Antibody variants against a GIY-YIG domain-containing protein

The target was a GIY-YIG domain-containing protein with this sequence: MKGVYILRIFLDRDKRIRIGSLDTIDFKKGLYAYVGSAMGGLEQRIGRHLRKNKKMHWHIDYLLGKAEIIKVLVRETNSKSEECTAAAELKKSGGAPVYGFGCSDCKCKSHLFYFKSLSMMKIDNYRLLKL

The starting antibody Fv, numbered sequentially along each chain, was: VH: QVQLVQSGAEVKKPGASVKVSCKGSGYTFTKHIMHWVRQAPGQRLEWIGEIDPKDDDTKYNQKFKGRVTLTVDISASTAYMELSSLRSEDTAVYYCARGALGIGPSYPDIWGQGTLVTVSS VL: DVVMTQSPLSLPVTPGEPASISCRSSQSVQFSENFNFLNWYLQKPGQSPQLLIRGASNRASGVPDRFSGSGSGTDFTLKISRVEAEDVGVYYCMQSYESPLTFGQGTKVEIK

Here is the predicted structure of the unmutated complex.
């Protein structure tokens, strides 16, 4: 199953987190949405994000070491470009981007967004992944 | 150490153009937006615009749109601001400033030393 | 454009005494309950601006703890608990909630 996924993430307090080779970023307590793609398999990729013991590889790995995934949304697609489309939709919904996060290989400005409430995290045509 | 080094002071006549350079070092140039801000004598700081070195995406303060052009040379880790059709009221110190990484819109965190541009007849 | 208004515009102080600077925005710059897109900068005489406070209350690296920021929404305050000679200069608030980024008029802090 190939596609795009959204991790809904909760950070329980303000934290200053070093994100790999990116600089240290001041994260606020609250709600985040991360967009990724898994053209090699949604279940395998999401399973990796849910594991606590793993080698740090992506920017998201550093954040997930300090924060909790609270929901996972998925959309099946063969098009990797839907990743940036989802990011744009999250920004339109009022997400504040974390500039440069998770987007070294694409034209998006960010794949991670801070939201002031869960109700603002609207995105169409995604389903909740039951784990 | 993060450092922004700007080109030297310029004296121009009204109607001319000026191009100020800003070389970044000590950080990954393409991962930070570059801001440009000016300060006329005795005046507040005034944001001119910003450029994303990753894709040359720009935002301009509407006050300057049509007269200002922001560009980058990634291979030289250098940003440029060009201001055309200069007037005496464009006399100011021009700063480049690196955009901070964080939540929300980028904002200046590290500033260059400033470049005095004097426009006089 | 979001208009930023500082008070006072001139603040003569005696070394060792506290100082307080007010900043008001024409509209809210609050993103969430604990998150405001409001920064403070110091421009010392003959120097470029330097970041003091980000997000209304978070001191930038290397900034002494005598500097503190507070407030939310439209009303913000920068406090210096005990002014030192090196603290002279012009203090600016700035919002990054909306483009264009806008600064206050500045508050000139000087030793009397």
């Amino acid at each position: 199953m190939k596609g795009v996924y959204i991790l809904r993430i909760f950070l329980d307090r303000d934290k200053r987190i070093r994100i790999g080779s990116l600089d240290t970023i001041d994260f606020k307590k609250g709600l985040y949405a991360y967009v990724g793609s898994a053209m090699g398999g949604l279940e395998q990729r999401i399973g990796r994000h849910l594991r606590k013991n793993k080698k740090m590889h992506w920017h998201i790995d550093y954040l997930l070491g300090k924060a909790e995934i609270i929901k996972v949304l998925v959309r099946e697609t063969n098009s990797k470009s839907e990743e940036c489309t989802a990011a744009a939709e999250l920004k339109k919904s009022g997400g504040a981007p974390v500039y440069g996060f998770g987007c070294s290989d694409c034209k998006c400005k960010s794949h991670l967004f801070y939201f002031k409430s869960l109700s603002m995290m609207k995105i169409d045509n995604y389903r909740l992944l039951k784990l | 150490q993060v450092q922004l080094v700007q080109s030297g002071a310029e004296v121009k006549k009204p109607g001319a153009s000026v191009k100020v350079s800003c070389k970044g070092s000590g950080y990954t140039f393409t991962k930070h937006i570059m801001h440009w801000v000016r300060q006329a004598p005795g005046q507040r700081l005034e944001w001119i615009g910003e450029i994303d070195p990753k894709d040359d995406d720009t935002k301009y303060n509407q006050k300057f749109k049509g007269r200002v052009t922001l560009t980058v040379d990634i291979s030289a880790s250098t940003a440029y601001m060009e201001l055309s059709s200069l007037r005496s009221e464009d006399t100011a110190v021009y700063y480049c400033a690196r955009g901070a990484l964080g939540i929300g819109p980028s904002y200046p965190d590290i500033w260059g030393q400033g470049t005095l541009v004097t426009v006089s007849s | 454009d979001v208009v930023m208004t500082q008070s006072p515009l001139s603040l003569p102080v005696t070394p060792g005494e506290p100082a307080s600077i007010s900043c008001r925005s024409s509209q809210s710059v609050q993103f969430s309950e604990n998150f405001n897109f409001l920064n403070w900068y110091l421009q010392k005489p003959g120097q470029s601006p330097q970041l003091l406070i980000r997000g209304a209350s978070n001191r930038a690296s290397g900034v002494p703890d005598r500097f503190s920021g507070s407030g939310s929404g439209t009303d913000f305050t920068l406090k210096i608990s005990r002014v030192e000679a090196e603290d002279v200069g012009v203090y600016y608030c700035m919002q990054s909630y909306e483009s264009p980024l806008t600064f206050g008029q500045g508050t000139k802090v000087e030793i009397k």

All structures and outcomes here were computed, so statements about binding describe how good an interface was predicted to be and rest on no experiment.

The first round tried VL R54Y, which ranked worse than the starting design. This framework arginine had formed a salt bridge with target D26 while lying close to the like charge of target R16. With tyrosine there, the complex could not be modelled with confidence. Leaving target D26 without a positive partner may have cost more than relieving the repulsion gained.

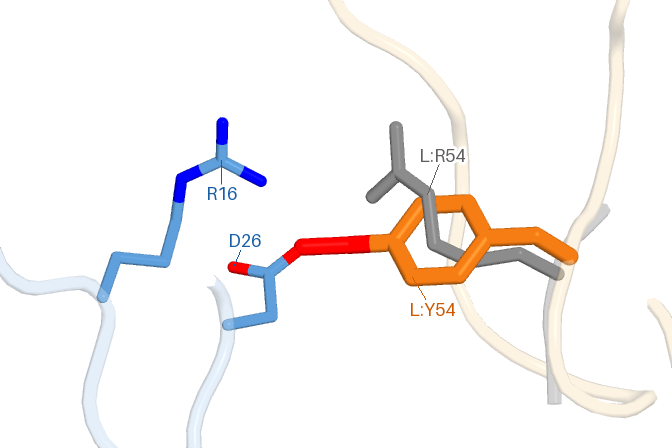
VL R54Y is shown with the old side chain in gray, the new one in orange, and target R16 and D26 in blue. These views use one predicted model apiece and draw its polar contacts as dashes; the description keeps to bonds found in a majority of the models.

Again from the starting design, VL F35Q in CDR-L1 was predicted to weaken binding. The phenylalanine had rested against target K28 and Y114, and the glutamine variant gave no reliable binding geometry. A lysine's hydrocarbon stem and a tyrosine's ring offer a largely nonpolar surface, which a polar amide probably suited less well.

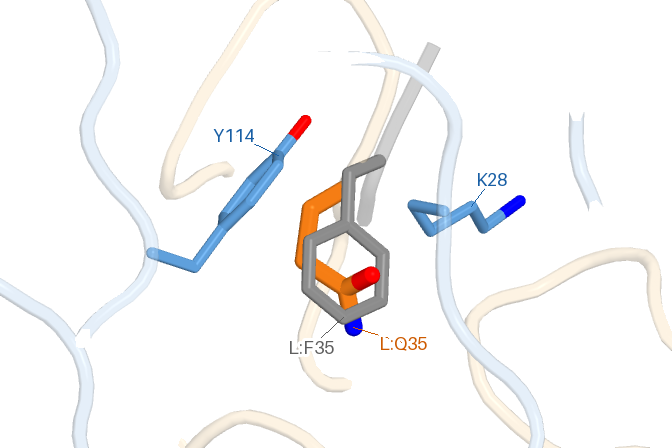
VL F35Q is shown beside target K28 and Y114.

In CDR-H2, the mutation VH D55E was computed to be unfavorable. The aspartate had made a salt bridge with target K109. Glutamate kept the charge and added just a methylene group, yet the antibody's placement became uncertain. That suggested the reach of the side chain mattered as well as its charge, and the aspartate stayed.

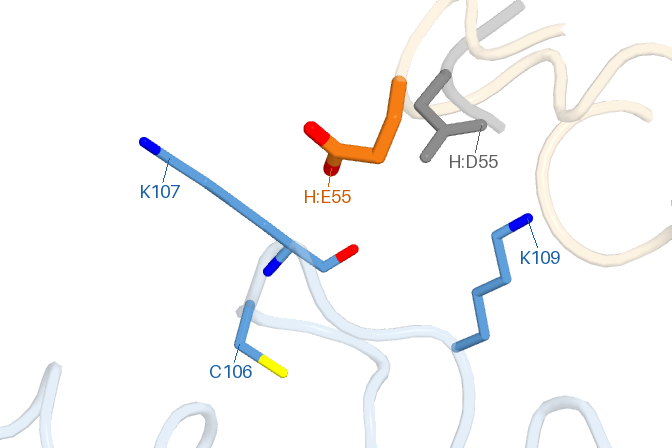
VH D55E appears with target C106, K107 and K109.

Next came VL S32D in CDR-L1, which was inferior to the starting design by the score. The serine had been hydrogen bonded to target Y114, whereas the aspartate's contacts could not be established. A small, neutral hydroxyl may have fitted better here than a carboxylate, which is costly to take out of water.

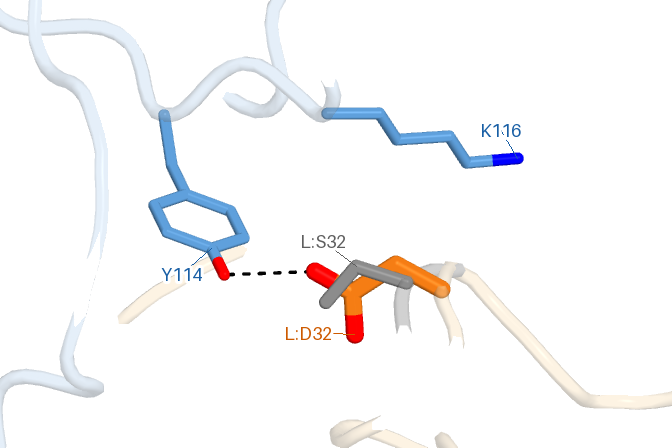
VL S32D is drawn near target Y114 and K116.

The following round combined VH L101E in CDR-H3 with VL F37P in CDR-L1, and the pair was expected to hurt binding. VH L101 had packed against target L22 and I25, while VL F37 had no consistent contact with the target. No dependable model of the complex emerged. A charge on a hydrophobic patch could have been responsible, as could a proline distorting its loop, but the effects could not be separated. Neither mutation was kept.

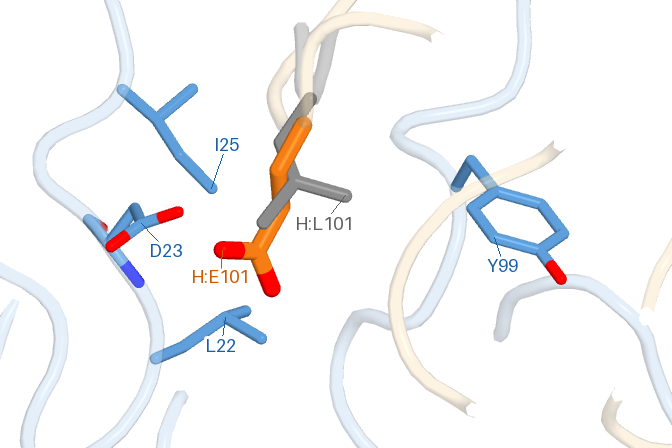
VH L101E is shown with target L22, D23, I25 and Y99, with the variant laid onto the earlier design's pose.

VH A100R, in CDR-H3, was predicted to strengthen binding relative to the start. Alanine had made no lasting contact, but the much longer arginine reached target D26 and formed a salt bridge. That pairing apparently outweighed both the nearby positive charge of target R16 and the loss of a hydrogen bond from VH K54 to the backbone of target C108. This variant became the best design so far.

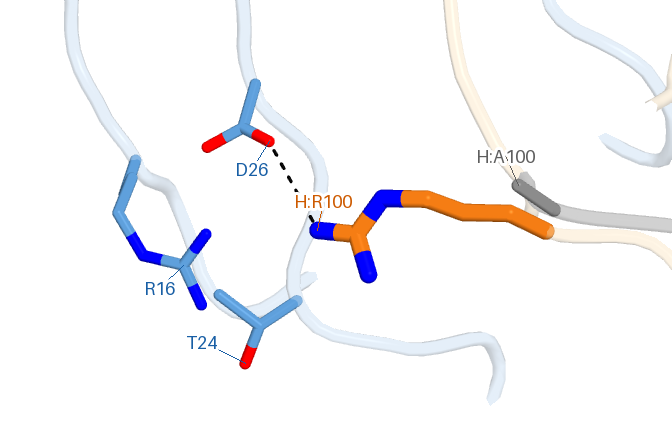
VH A100R is seen alongside target R16, T24 and D26.

On that background, VH H32Y in CDR-H1 ranked far worse. The histidine had only grazed target L22, D23 and Y99, and the tyrosine variant could not be placed confidently. Such light contacts did not explain so large a drop, although the bigger ring may have lacked room. The histidine was retained.

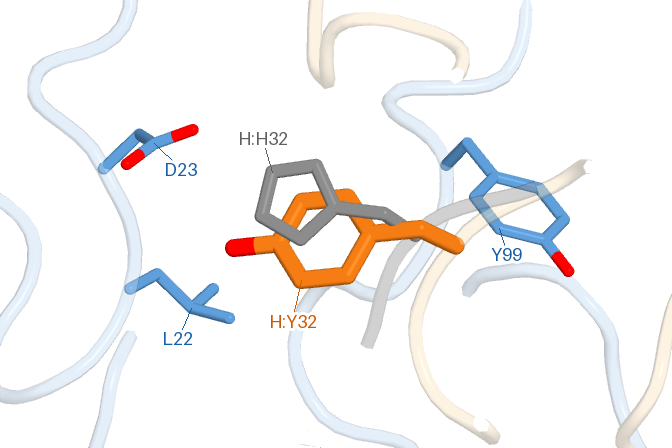
VH H32Y is shown among target L22, D23 and Y99.

One position earlier in the loop, VH K31H was computed to be favorable. The lysine had simply leaned on target L22. Histidine preserved that packing and added hydrogen bonds to the backbone of target S21 and L22, while neighboring VH H32 gained a hydrogen bond to target D23. A compact ring able both to pack and to hydrogen bond seemed to suit this stretch of accessible backbone, and the mutation was carried forward.

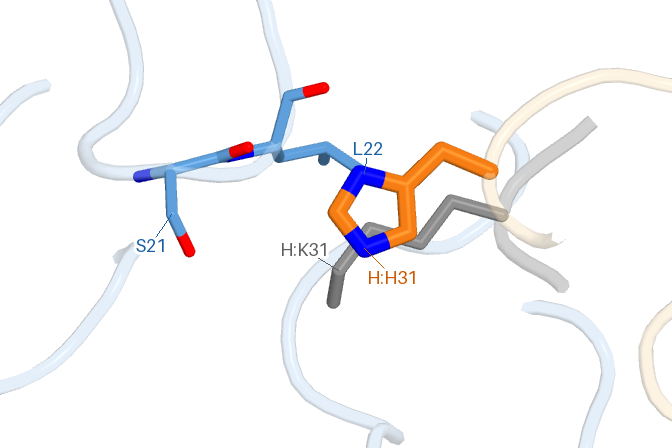
VH K31H appears next to target S21 and L22.

The same position then changed again, and VH H31M was inferior by the score to the best design so far. Methionine packed against target L22 and G100, but the hydrogen bonds to the target backbone disappeared, as did the bond between VH H32 and target D23. Like lysine before it, methionine offered packing alone, which pointed to polar contacts as histidine's advantage. Histidine stayed.

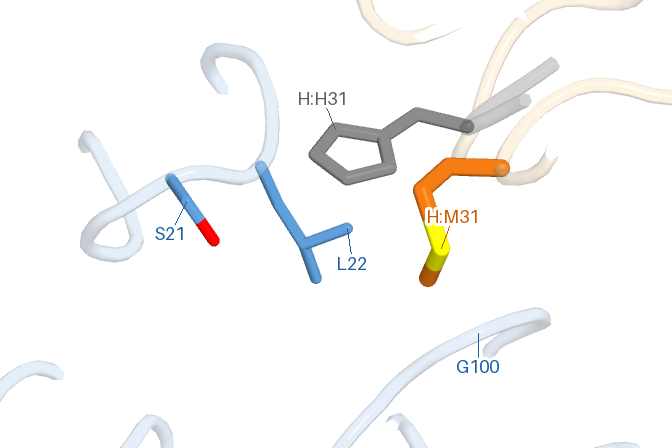
VH H31M is drawn with target S21, L22 and G100.

VH I33P, also in CDR-H1, ranked about the same as the best design so far and was not adopted. Proline lay against target Y99 as isoleucine had, while elsewhere VL R54 lost its packing against target D26. Either nonpolar side chain appeared able to give the tyrosine ring a surface to rest on.

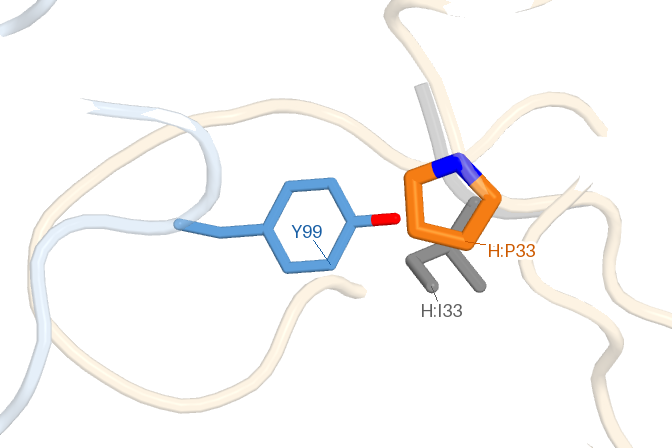
VH I33P is shown beside target Y99.

Back in CDR-H3, VH R100N was predicted to weaken binding. The shorter, neutral asparagine gave up the salt bridge to target D26 and found no stable contact in its place. VH L101 gained packing against target D23, but VH D52 lost both its hydrogen bond and its packing with target Y99. As with alanine, the comparison argued for a long, positive side chain here, and arginine remained.

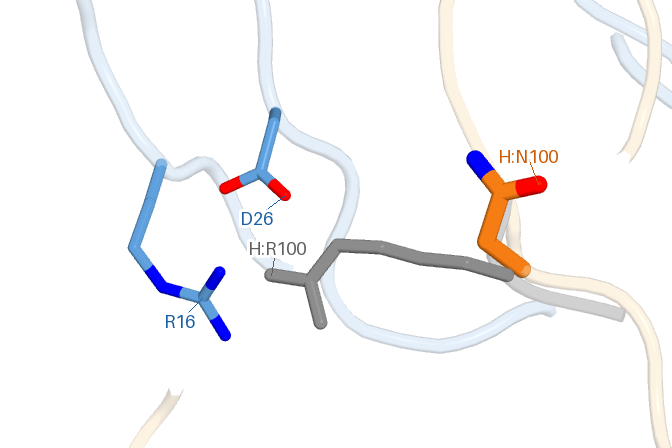
VH R100N appears with target R16 and D26.

Further along CDR-H3, the mutation VH S106T was expected to help binding. Serine had not engaged the target consistently, whereas threonine packed against target Y99. Its extra methyl group probably supplied a little nonpolar surface for the aromatic ring without sacrificing the hydroxyl. Threonine joined the best design so far.

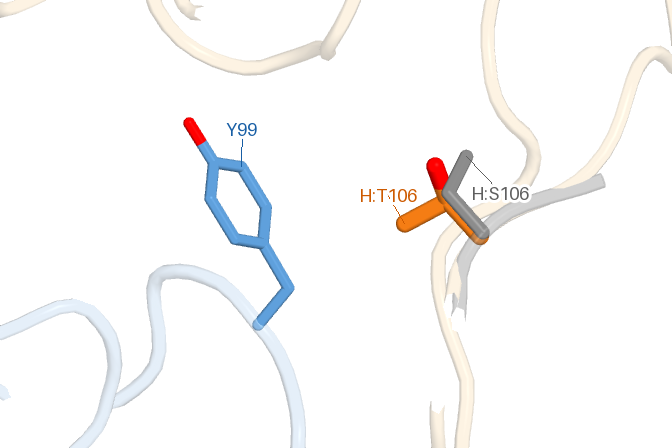
VH S106T is seen next to target Y99.

With VL R54S, the ranking was essentially unchanged, and the mutation was set aside. Serine made no persistent target contact, so both the salt bridge to target D26 and the close approach to target R16 went away. A backbone hydrogen bond between VL F31 and target K116 was also lost. Unlike in the first round, VH R100 was now paired with target D26, which may have made the VL arginine dispensable, though serine and tyrosine also differ greatly in size.

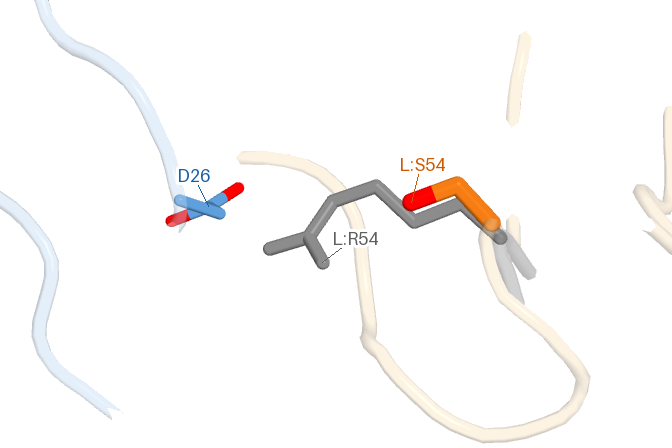
VL R54S is drawn near target D26.

Another round made VL F35L and VL R54L together, and the result was superior by the score. VL L35 packed against target K28 and Y114 as phenylalanine had, so an aromatic ring did not seem essential. VL L54 traded the salt bridge for packing against target D26 and put no positive charge near target R16. Elsewhere, VH H31 lost its hydrogen bond to the backbone of target S21, and VL F31 its packing against target K116. Keeping contact while easing repulsion was a plausible explanation, but neither mutation could be credited alone. Both were carried forward.

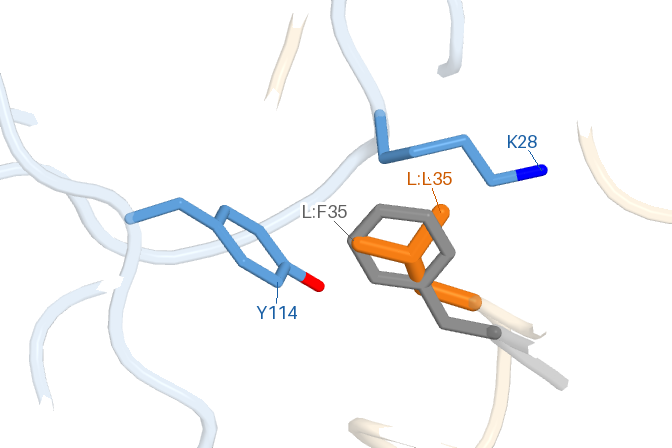
VL F35L is shown with target K28 and Y114.

In CDR-L2, VL N58P was computed to be roughly neutral. Asparagine had only brushed target K28, and proline did the same. This peripheral position seemed to contribute little with either residue, and the best design so far stayed as it was.

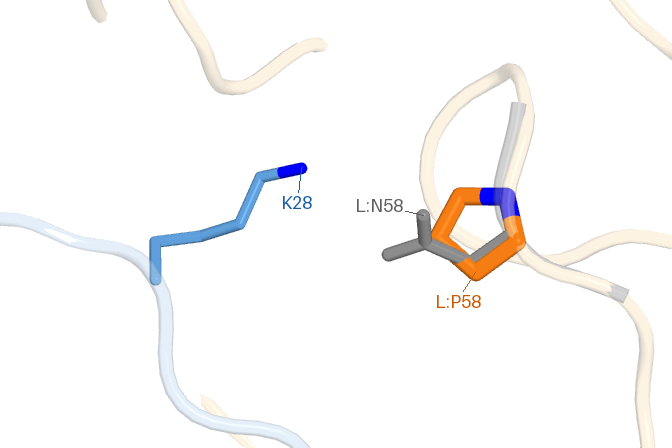
VL N58P appears beside target K28.

VH K54S, in CDR-H2, ranked worse and was not kept. The lysine had donated hydrogen bonds to the backbone of target C103 and C106, while serine managed only a glancing contact with target Y99. Serine was presumably too short to reach the carbonyl groups of that target loop.

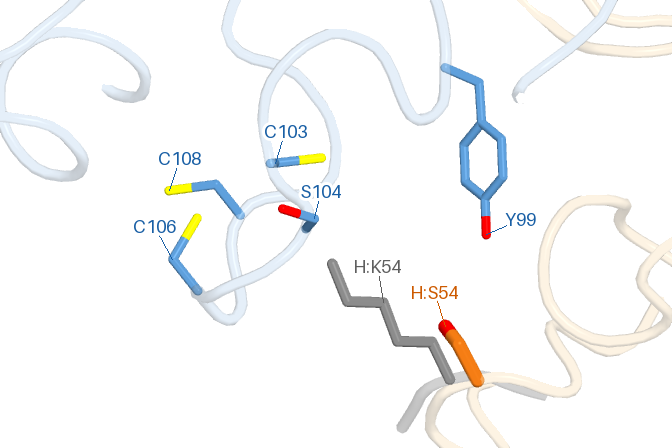
VH K54S is drawn with target Y99, C103, S104, C106 and C108.

VH I103N, in CDR-H3, was predicted to weaken binding greatly. Isoleucine had nestled among target F27, K28, Y32 and Y114. Asparagine still touched target K28, Y32 and Y114, and even formed hydrogen bonds to target Y32 and the backbone of target K28, but it lost target F27. The new bonds apparently could not repay the cost of putting a polar amide in an aromatic pocket, so isoleucine stayed.

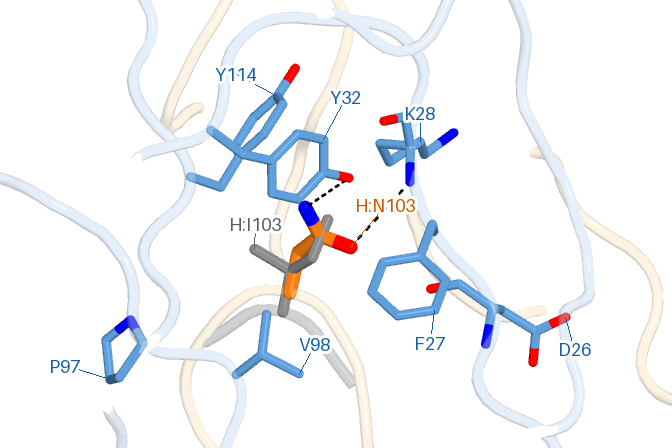
VH I103N is shown amid target F27, K28, Y32, Y114 and their neighbors.

The best design overall carried VH K31H, A100R and S106T together with VL F35L and R54L. It ranked far better than the start, and its interface was predicted with confidence. Its sequence was: VH: QVQLVQSGAEVKKPGASVKVSCKGSGYTFTHHIMHWVRQAPGQRLEWIGEIDPKDDDTKYNQKFKGRVTLTVDISASTAYMELSSLRSEDTAVYYCARGRLGIGPTYPDIWGQGTLVTVSS VL: DVVMTQSPLSLPVTPGEPASISCRSSQSVQFSENLNFLNWYLQKPGQSPQLLILGASNRASGVPDRFSGSGSGTDFTLKISRVEAEDVGVYYCMQSYESPLTFGQGTKVEIK

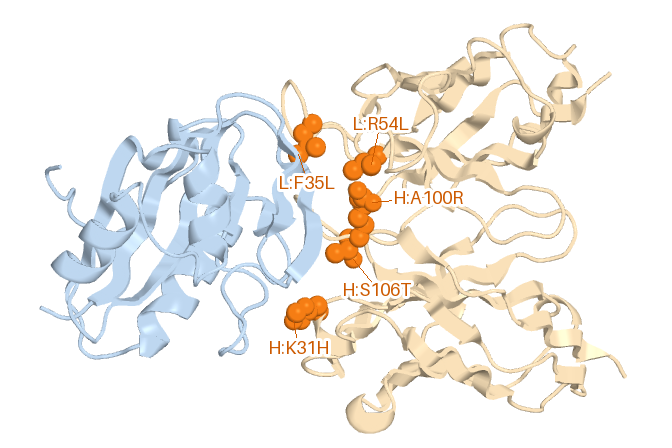
The whole final complex is shown with the target in pale blue, the antibody in pale orange, and the side chains that differ from the start as orange spheres.

So what did this target want from a binder? The predictions favored nonpolar side chains on its hydrophobic surfaces, most clearly isoleucine at VH 103 among target F27, K28, Y32 and Y114. Leucine or phenylalanine served at VL 35 against target K28 and Y114, and VH L101 covered target L22 and I25, although it was never changed alone. Target Y99 was best met by threonine at VH 106, with either isoleucine or proline at VH 33.

Around that packing, the predictions favored polar groups of suitable reach. These were arginine at VH 100 for target D26, lysine at VH 54 for the backbone of target C103 and C106, and aspartate at VH 55, which joined VH D52 and D57 around target K109. Histidines were preferred at VH 31 and 32, beside target L22 and D23, and serine at VL 32, beside target Y114. With VH R100 present, VL 54 needed no charge, and the best design had leucine there.

The predictions argued against polar amides at VH 103 or VL 35, tyrosine at VH 32 or, in the starting background, at VL 54, a negative charge at VL 32, a longer acid at VH 55, and short side chains at VH 54 or VH 100. Added hydrogen bonds accompanied a better ranking at VH 31, where packing was preserved, but did not make up for losing the hydrophobic side chain at VH 103.